# Tuning a nanobody against a DUF7660 domain

The most distinctive residue of this site is a phenylalanine at the end of a target helix, which in the starting model was surrounded by nanobody side chains. The target is a DUF7660 domain-containing protein from Bacteroidota. Binding was never measured here: every structure and outcome came from computational prediction.

Target sequence: MTRKEFIEFIKEFRNDLENNKSEWENQTLENFLEAMERYTEDIQGYYDNFDFKMNADEPSWENFMNILIGSSIYE

Starting nanobody (VHH): EVQLVESGGGVVQPGGSLRLSCAASGFLALYLVISWVRQAPGKGPEWVSSIRGYDDNTLYADSVKGRFTISRDNSKNTLYLQMNSLRPEDTALYYCARDVGVGEDGGDPSGYDHSSQGTLVTVSS

Numbering runs sequentially along each chain and follows no antibody scheme. Each candidate was built on the best design so far and compared with it, and all swaps were in the binder.

## CDR3 and its neighbouring loops

The first candidate combined Arg52Lys and Gly101Ile. Binder Arg52 had rested against target Phe52 and formed a salt bridge with target Glu62, while Gly101 had a backbone hydrogen bond to target Asn49. Predicted affinity decreased. The nanobody could not be placed reliably, so there were no contacts to explain the loss or divide it between the swaps.

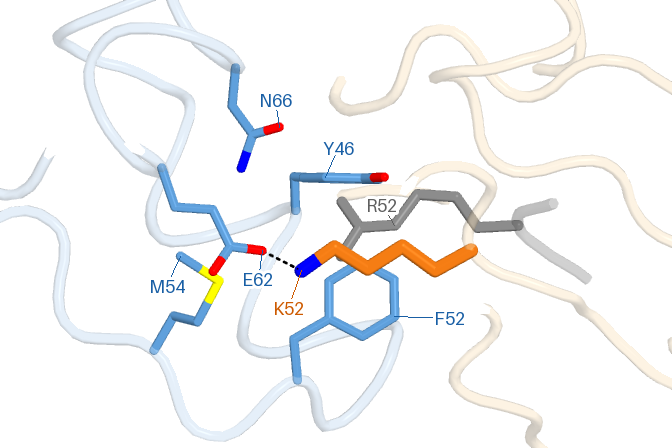
Arg52Lys, with the old side chain in gray, the new one in orange, and target residues including Phe52, Glu62 and Asn66 in blue. Throughout, dashed lines are the polar contacts of just the one model drawn; the discussion ignores those that don't recur across predictions.

Next came Leu32Tyr with Glu104Ser. The leucine had touched target Ile69, and the glutamate had only grazed target Asn49. This was a much poorer predicted binder, again with an uncertain binding mode. Tyrosine may have been too bulky beside Ile69, but neither swap was tried alone.

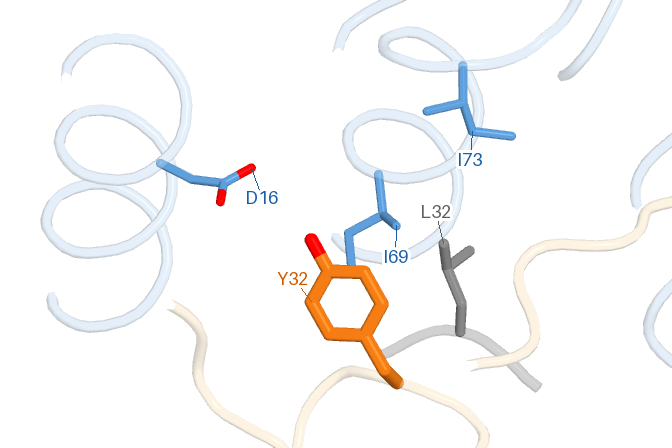
Leu32Tyr near target Asp16, Ile69 and Ile73.

Val102Pro replaced a CDR3 residue lying against target Tyr39, Asp42 and Tyr74. Predicted affinity was essentially unchanged, and the swap was not kept. Proline traded the Tyr74 contact for target Tyr46, and binder Gly101 lost its bond to target Asn49. A similarly compact, nonpolar residue seemed to serve about as well.

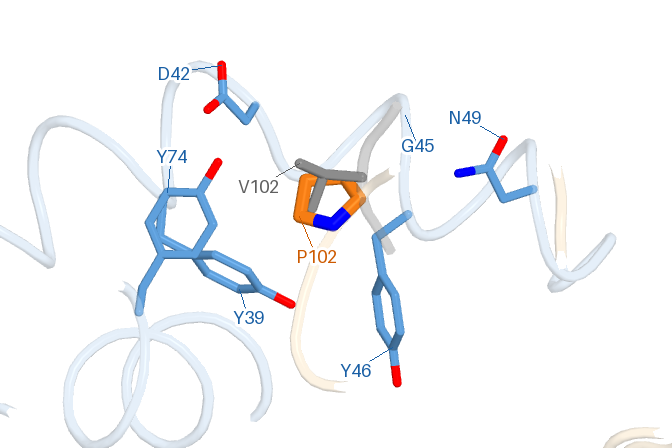
Val102Pro among target Tyr39, Asp42, Tyr46 and Tyr74.

Asp105Gln changed a residue that scarcely reached target Asn49. The result was a comparable predicted binder, so the starting design remained the best so far. Glutamine lay against Asn49 and made a backbone hydrogen bond to it, and binder Phe27 reached target Ile69. Extra contacts do not necessarily add up to a gain.

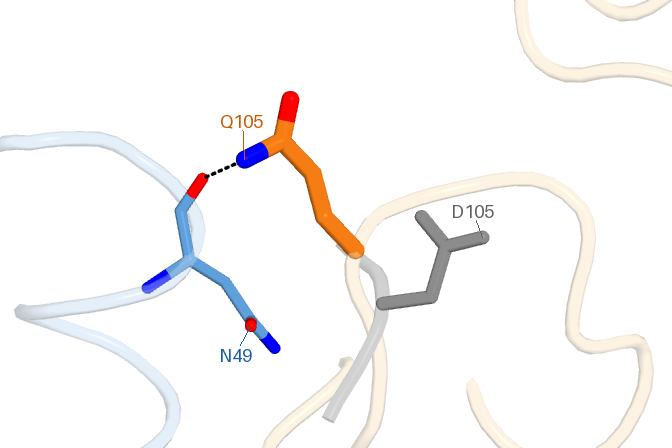
Asp105Gln beside target Asn49.

## CDR1 and the helix carrying target Phe13

Phe27Trp and Val100Asn were made together. Phe27 had covered target Phe9, Glu12, Phe13 and Asp16, and Val100 had touched target Ile73. This candidate was expected to be a stronger binder, and both swaps were carried forward. Tryptophan kept the old contacts, reached target Ile69 and hydrogen-bonded to Glu12. Asparagine met target Tyr74 and made a backbone hydrogen bond to target Tyr39. The larger ring plausibly helped by spanning neighbouring helices, though this comparison could not separate the swaps.

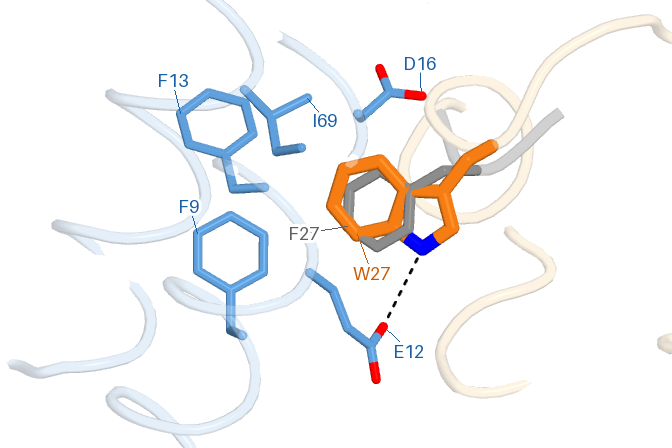
Phe27Trp with target Phe9, Glu12, Phe13, Asp16 and Ile69.

Trp27Val then put a small, branched side chain in place of that spanning ring. Predicted affinity fell. Valine touched only target Glu12 and Asp16, with a backbone hydrogen bond to the latter. Binder Leu28 picked up target Phe13 and binder Tyr31 bonded to Glu12, but this apparently did not make up for the lost hydrophobic coverage.

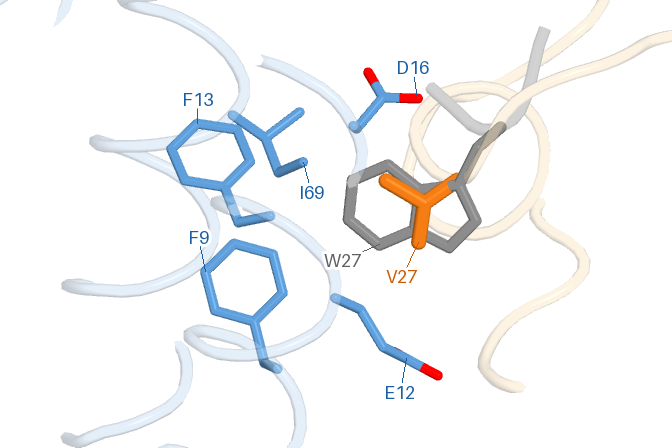
Trp27Val with target Phe9, Glu12, Phe13, Asp16 and Ile69.

## CDR2 and target Met65, Phe50 and Phe52

Tyr54Leu exchanged a ring that rested on target Met65 for an aliphatic side chain. The candidate was expected to be a much weaker binder. Leucine still touched Met65 and also met target Glu62, but binder Trp27 lost target Ile69, and the hydrogen bonds from binder Arg52 to target Tyr46 and from binder Asn100 to target Tyr39 disappeared. The tyrosine may have helped seat the whole nanobody.

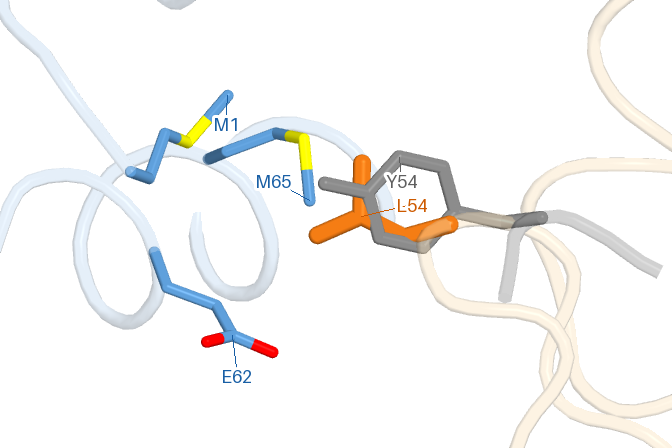
Tyr54Leu near target Met1, Glu62 and Met65.

Asn57His altered a residue in contact with target Phe52. Predicted affinity increased, making this the best design so far. Histidine kept that contact and added a hydrogen bond to the backbone of target Phe50, although binder Leu32 lost target Ile73. An imidazole offers both a flat face and hydrogen-bonding nitrogens, which probably suited an aromatic neighbour next to exposed backbone.

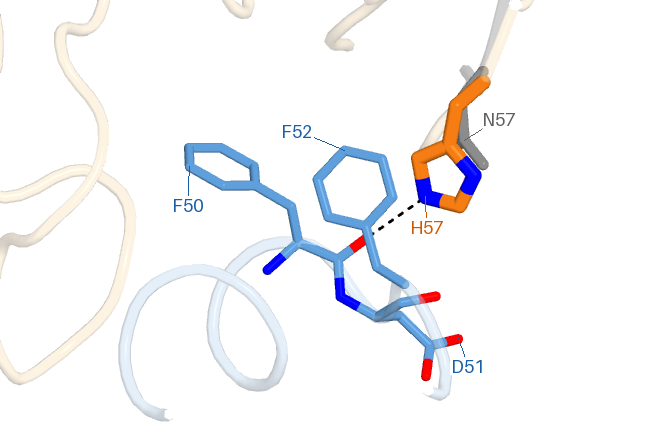
Asn57His beside target Phe50, Asp51 and Phe52.

Ser50Trp enlarged a binder residue that only brushed target Phe50. Predicted affinity dropped sharply. The tryptophan contacted target Phe50 and Phe52, and binder Leu32 and Tyr54 gained contacts too. However, binder Arg52 lost its hydrogen bonds to target Tyr46 and Asn66, and Trp27 came away from target Ile69. The added bulk likely shifted the surrounding interface.

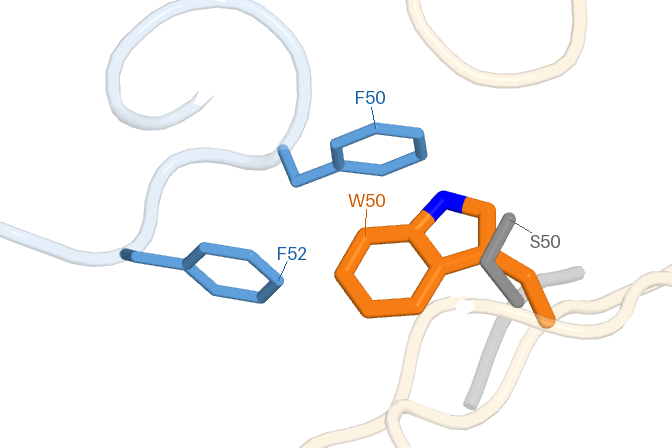
Binder Ser50Trp against target Phe50 and Phe52.

His57Val was paired with Val102Trp. The histidine had engaged target Phe52 and the Phe50 backbone, and the valine had sat among target Tyr39, Asp42, Tyr46 and Tyr74. The pair gave a far poorer predicted binder. Val57 touched Phe52 without the hydrogen bond, Trp102 kept only Tyr39 and Tyr74, and binder Arg52 lost its bonds to target Tyr46 and Asn66. Lost polarity at 57, bulk at 102 or both could have been responsible.

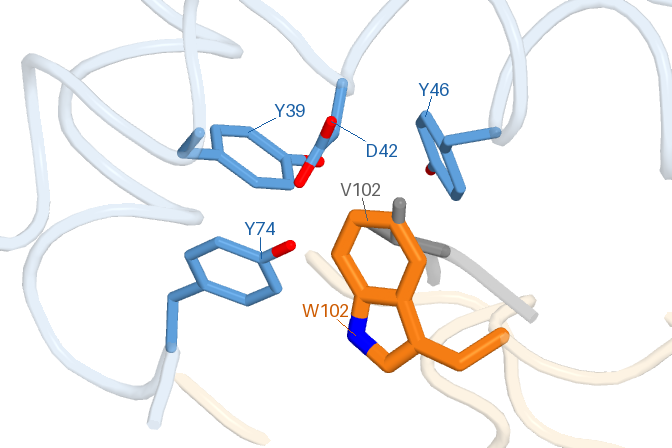
Val102Trp among target Tyr39, Asp42, Tyr46 and Tyr74.

## The patch around target Phe9 and Ile69

Another candidate carried Tyr31Ile and Ser50Phe. Tyr31 had lain across target Phe9, Met65 and Ile69, while the serine made only glancing contact with target Phe50. Predicted affinity decreased greatly. Isoleucine no longer reached Met65. The new phenylalanine met target Phe50 and Phe52, and binder Arg52 and Trp27 lost the same contacts as with Ser50Trp. That echo suggested crowding at binder position 50, though the shorter residue at 31 may also have mattered.

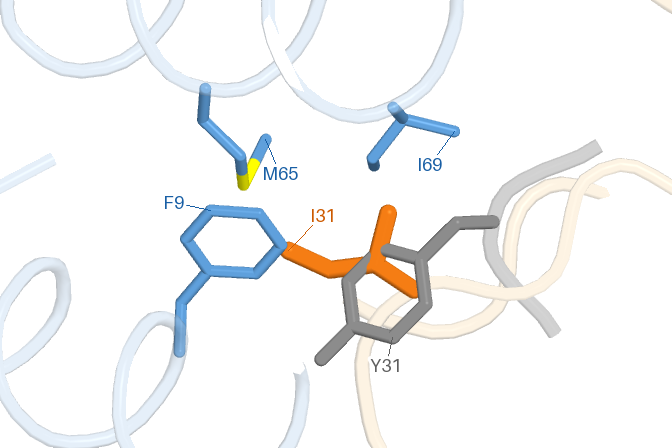
Tyr31Ile with target Phe9, Met65 and Ile69.

Trp27Phe restored the starting residue where tryptophan had stretched from target Phe9, Glu12, Phe13 and Asp16 to Ile69. It was expected to be a weaker binder. Phenylalanine held all of those but Ile69, and binder Leu32 regained target Ile73. Because binder Asn100 stayed in place, this isolated a benefit of tryptophan, probably its longer reach.

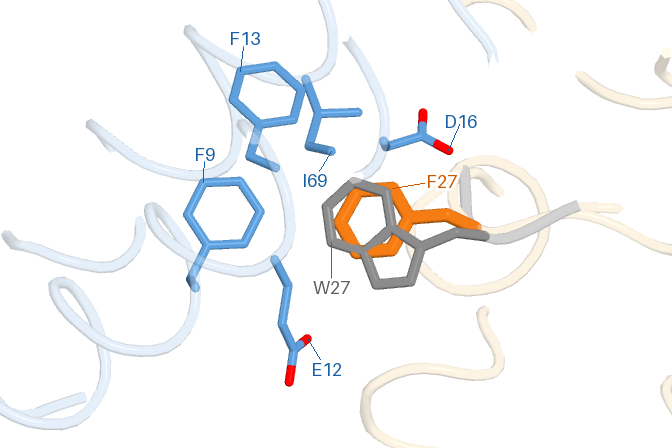
Trp27Phe with target Phe9, Glu12, Phe13, Asp16 and Ile69.

Tyr31Trp put a larger ring where tyrosine had touched target Phe9, Met65 and Ile69. This made a much poorer predicted binder. Tryptophan touched the very same residues, so the contacts did not explain the drop.

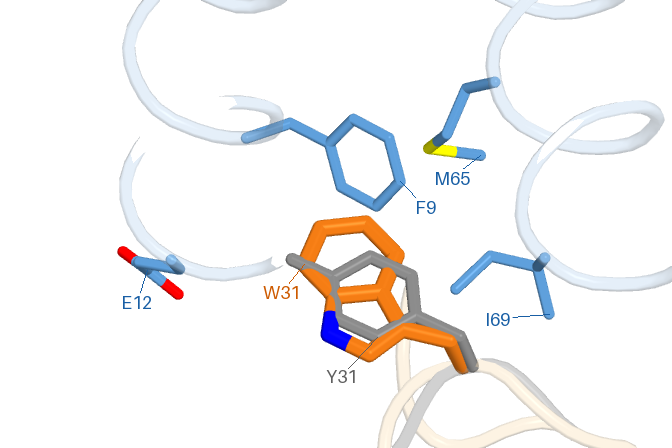
Tyr31Trp with target Phe9, Glu12, Met65 and Ile69.

## CDR3 and the target's tyrosines

Gly101Tyr added a side chain where glycine had skimmed target Tyr46, Asn49 and Phe50. Predicted affinity fell steeply. The tyrosine found no consistent partner. Binder Trp27 gained hydrogen bonds to target Glu12 and Asp16, but both it and Leu32 lost target Ile69, and Arg52 lost its bond to target Tyr46. Glycine may have allowed a close approach or a loop shape that larger residues could not.

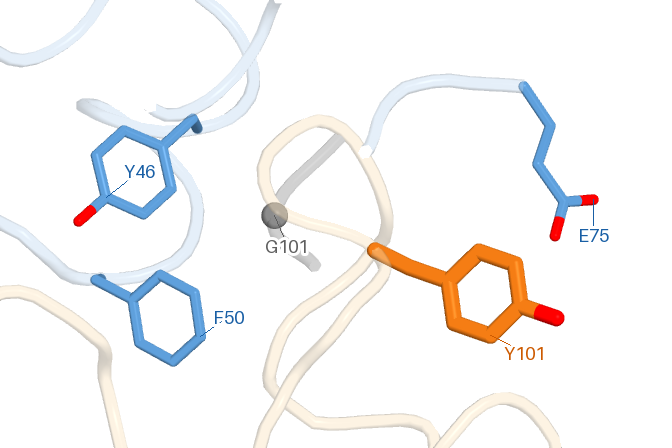
Gly101Tyr near target Tyr46, Phe50 and Glu75.

Tyr54Leu was then combined with Val102Met. The tyrosine had touched target Met65, and the valine target Tyr39, Asp42, Tyr46 and Tyr74. This candidate was expected to bind far more weakly. Both new residues kept those contacts and methionine added target Ile43, but binder Arg52 lost its bonds to target Tyr46 and Asn66. Tyr54Leu had been very costly alone, so methionine's own effect remained unclear.

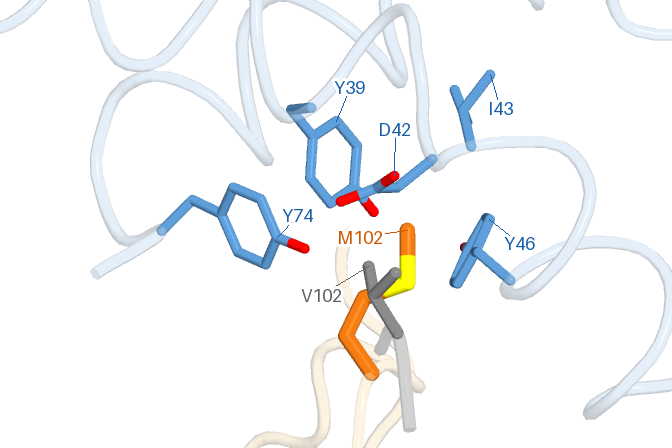
Val102Met among target Tyr39, Asp42, Ile43, Tyr46 and Tyr74.

Asn100Leu replaced a residue that by now only lightly touched target Tyr39 and Ile73. It gave a poorer predicted binder. Leucine settled against target Ile73 and Tyr74, but binder Tyr54 moved from target Met65 to Met1 and Glu5, and binder Arg52 lost its bond to target Tyr46. The local packing seemed to come at the expense of fit elsewhere.

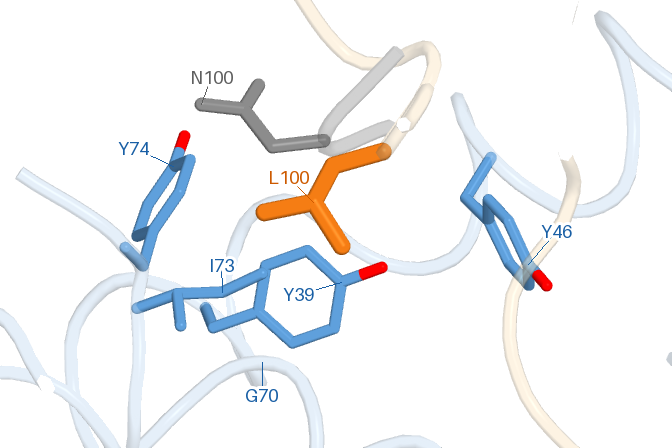
Asn100Leu near target Tyr39, Tyr46, Ile73 and Tyr74.

Asp55Asn and Gly101Val followed. The aspartate had sat near the likewise negative target Glu62, and the glycine at the fringe of target Tyr46, Asn49 and Phe50. Predicted affinity was much lower. Asn55 removed the charge repulsion and hardly contacted Glu62, while Val101 met target Tyr39, Tyr46 and Ile73. Binder Trp27, Leu32 and Arg52 lost the same contacts as with Gly101Tyr, which pointed toward position 101 without proving it.

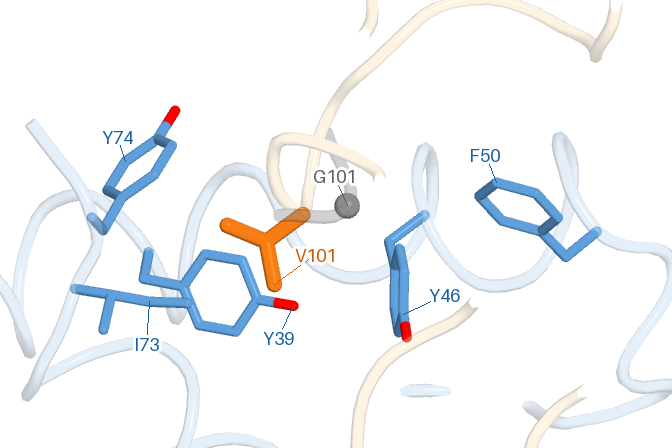
Gly101Val among target Tyr39, Tyr46, Phe50, Ile73 and Tyr74.

## Around target Phe50

Asp105Thr changed the aspartate at the edge of target Asn49. It was a better predicted binder and became the best design so far. Threonine lay against target Phe50, binder Gly101 and Val102 made backbone hydrogen bonds to target Tyr39 and Asn49 respectively, and Leu32 regained target Ile73. In exchange, Val102 left target Tyr39 and Asp42, and Arg52 lost its bond to target Tyr46. Glutamine had also removed the charge, to no benefit in the starting design, so threonine's short, branched shape was the likelier cause.

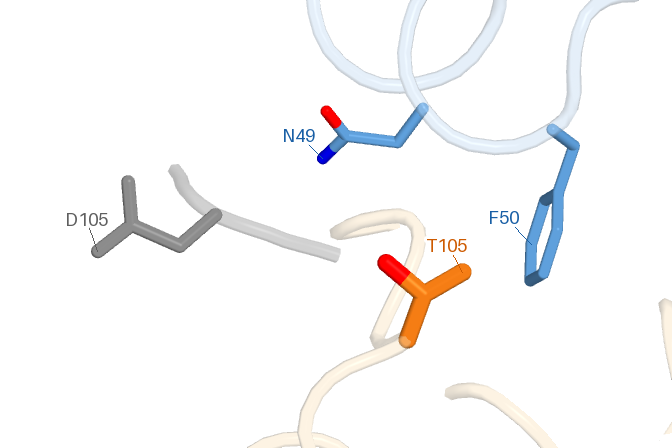
Asp105Thr beside target Asn49 and Phe50, with the old binder laid onto the new pose.

His57Tyr replaced a histidine that touched target Phe52 and now bonded to the backbone of both target Phe50 and Asp51. Predicted affinity decreased by a wide margin. Tyrosine kept Phe52 and the Asp51 bond but lost the bond to Phe50. Binder Tyr54 engaged target Glu62, while binder Val2 and Arg52 lost hydrogen bonds to target Glu23 and Asn66, and Trp27 left target Ile69. The longer ring probably could not reproduce histidine's geometry.

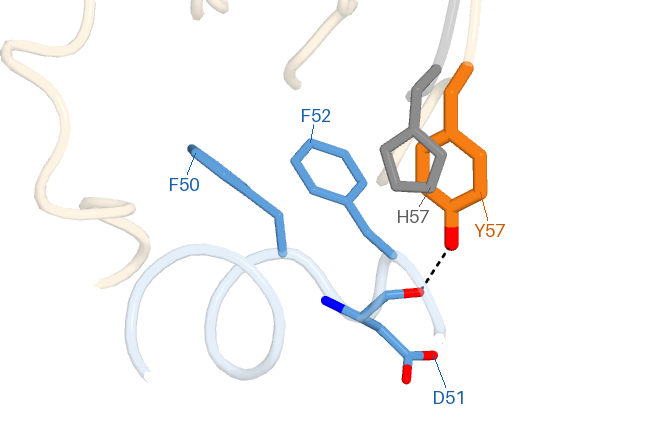
His57Tyr beside target Phe50, Asp51 and Phe52.

## The whole interface

The best design overall carried Phe27Trp, Asn57His, Val100Asn and Asp105Thr. It was expected to be a much stronger binder than the start, and its interface was modelled with confidence.

Final sequence: EVQLVESGGGVVQPGGSLRLSCAASGWLALYLVISWVRQAPGKGPEWVSSIRGYDDHTLYADSVKGRFTISRDNSKNTLYLQMNSLRPEDTALYYCARDNGVGETGGDPSGYDHSSQGTLVTVSS

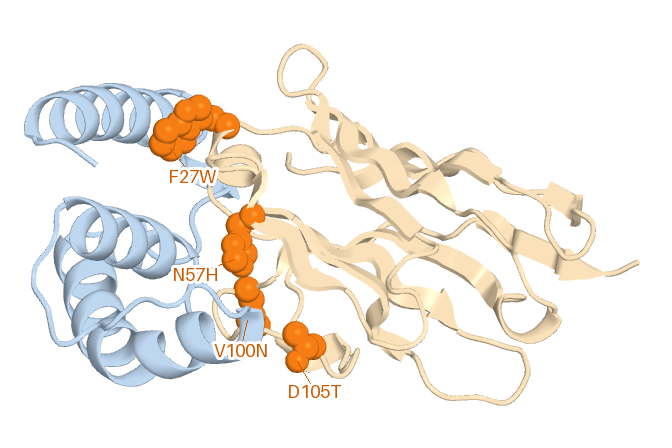
The final complex, with the target in pale blue, the binder in pale orange and the side chains that differ from the start as orange spheres.

Over target Phe9, Phe13, Met65 and Ile69, the predictions favor aromatics of particular sizes. Binder position 27 did best with tryptophan, which bridged to Ile69. Position 31 preferred tyrosine to tryptophan, and position 54 preferred tyrosine to leucine. Binder Leu32 completed this patch against target Ile69 and Ile73.

Around target Phe50 and Phe52, they favor compact binder residues: serine at 50, threonine at 105, and a histidine at 57 that can both pack and bond to backbone. Binder Arg52 paired with target Glu62 and Asn66 and looks worth keeping, though it was never changed alone. CDR3 held target Tyr39 and Asn49 through backbone hydrogen bonds, with glycine favored at 101, asparagine preferred to leucine at 100, and valine or proline about equal at 102.

The predictions argue against bulk at binder positions 50 and 101, and against larger rings at 31 and 57. Several poorer predicted binders gained contacts at the swapped residue while losing others far away, so a side chain is best judged by its effect on the whole interface.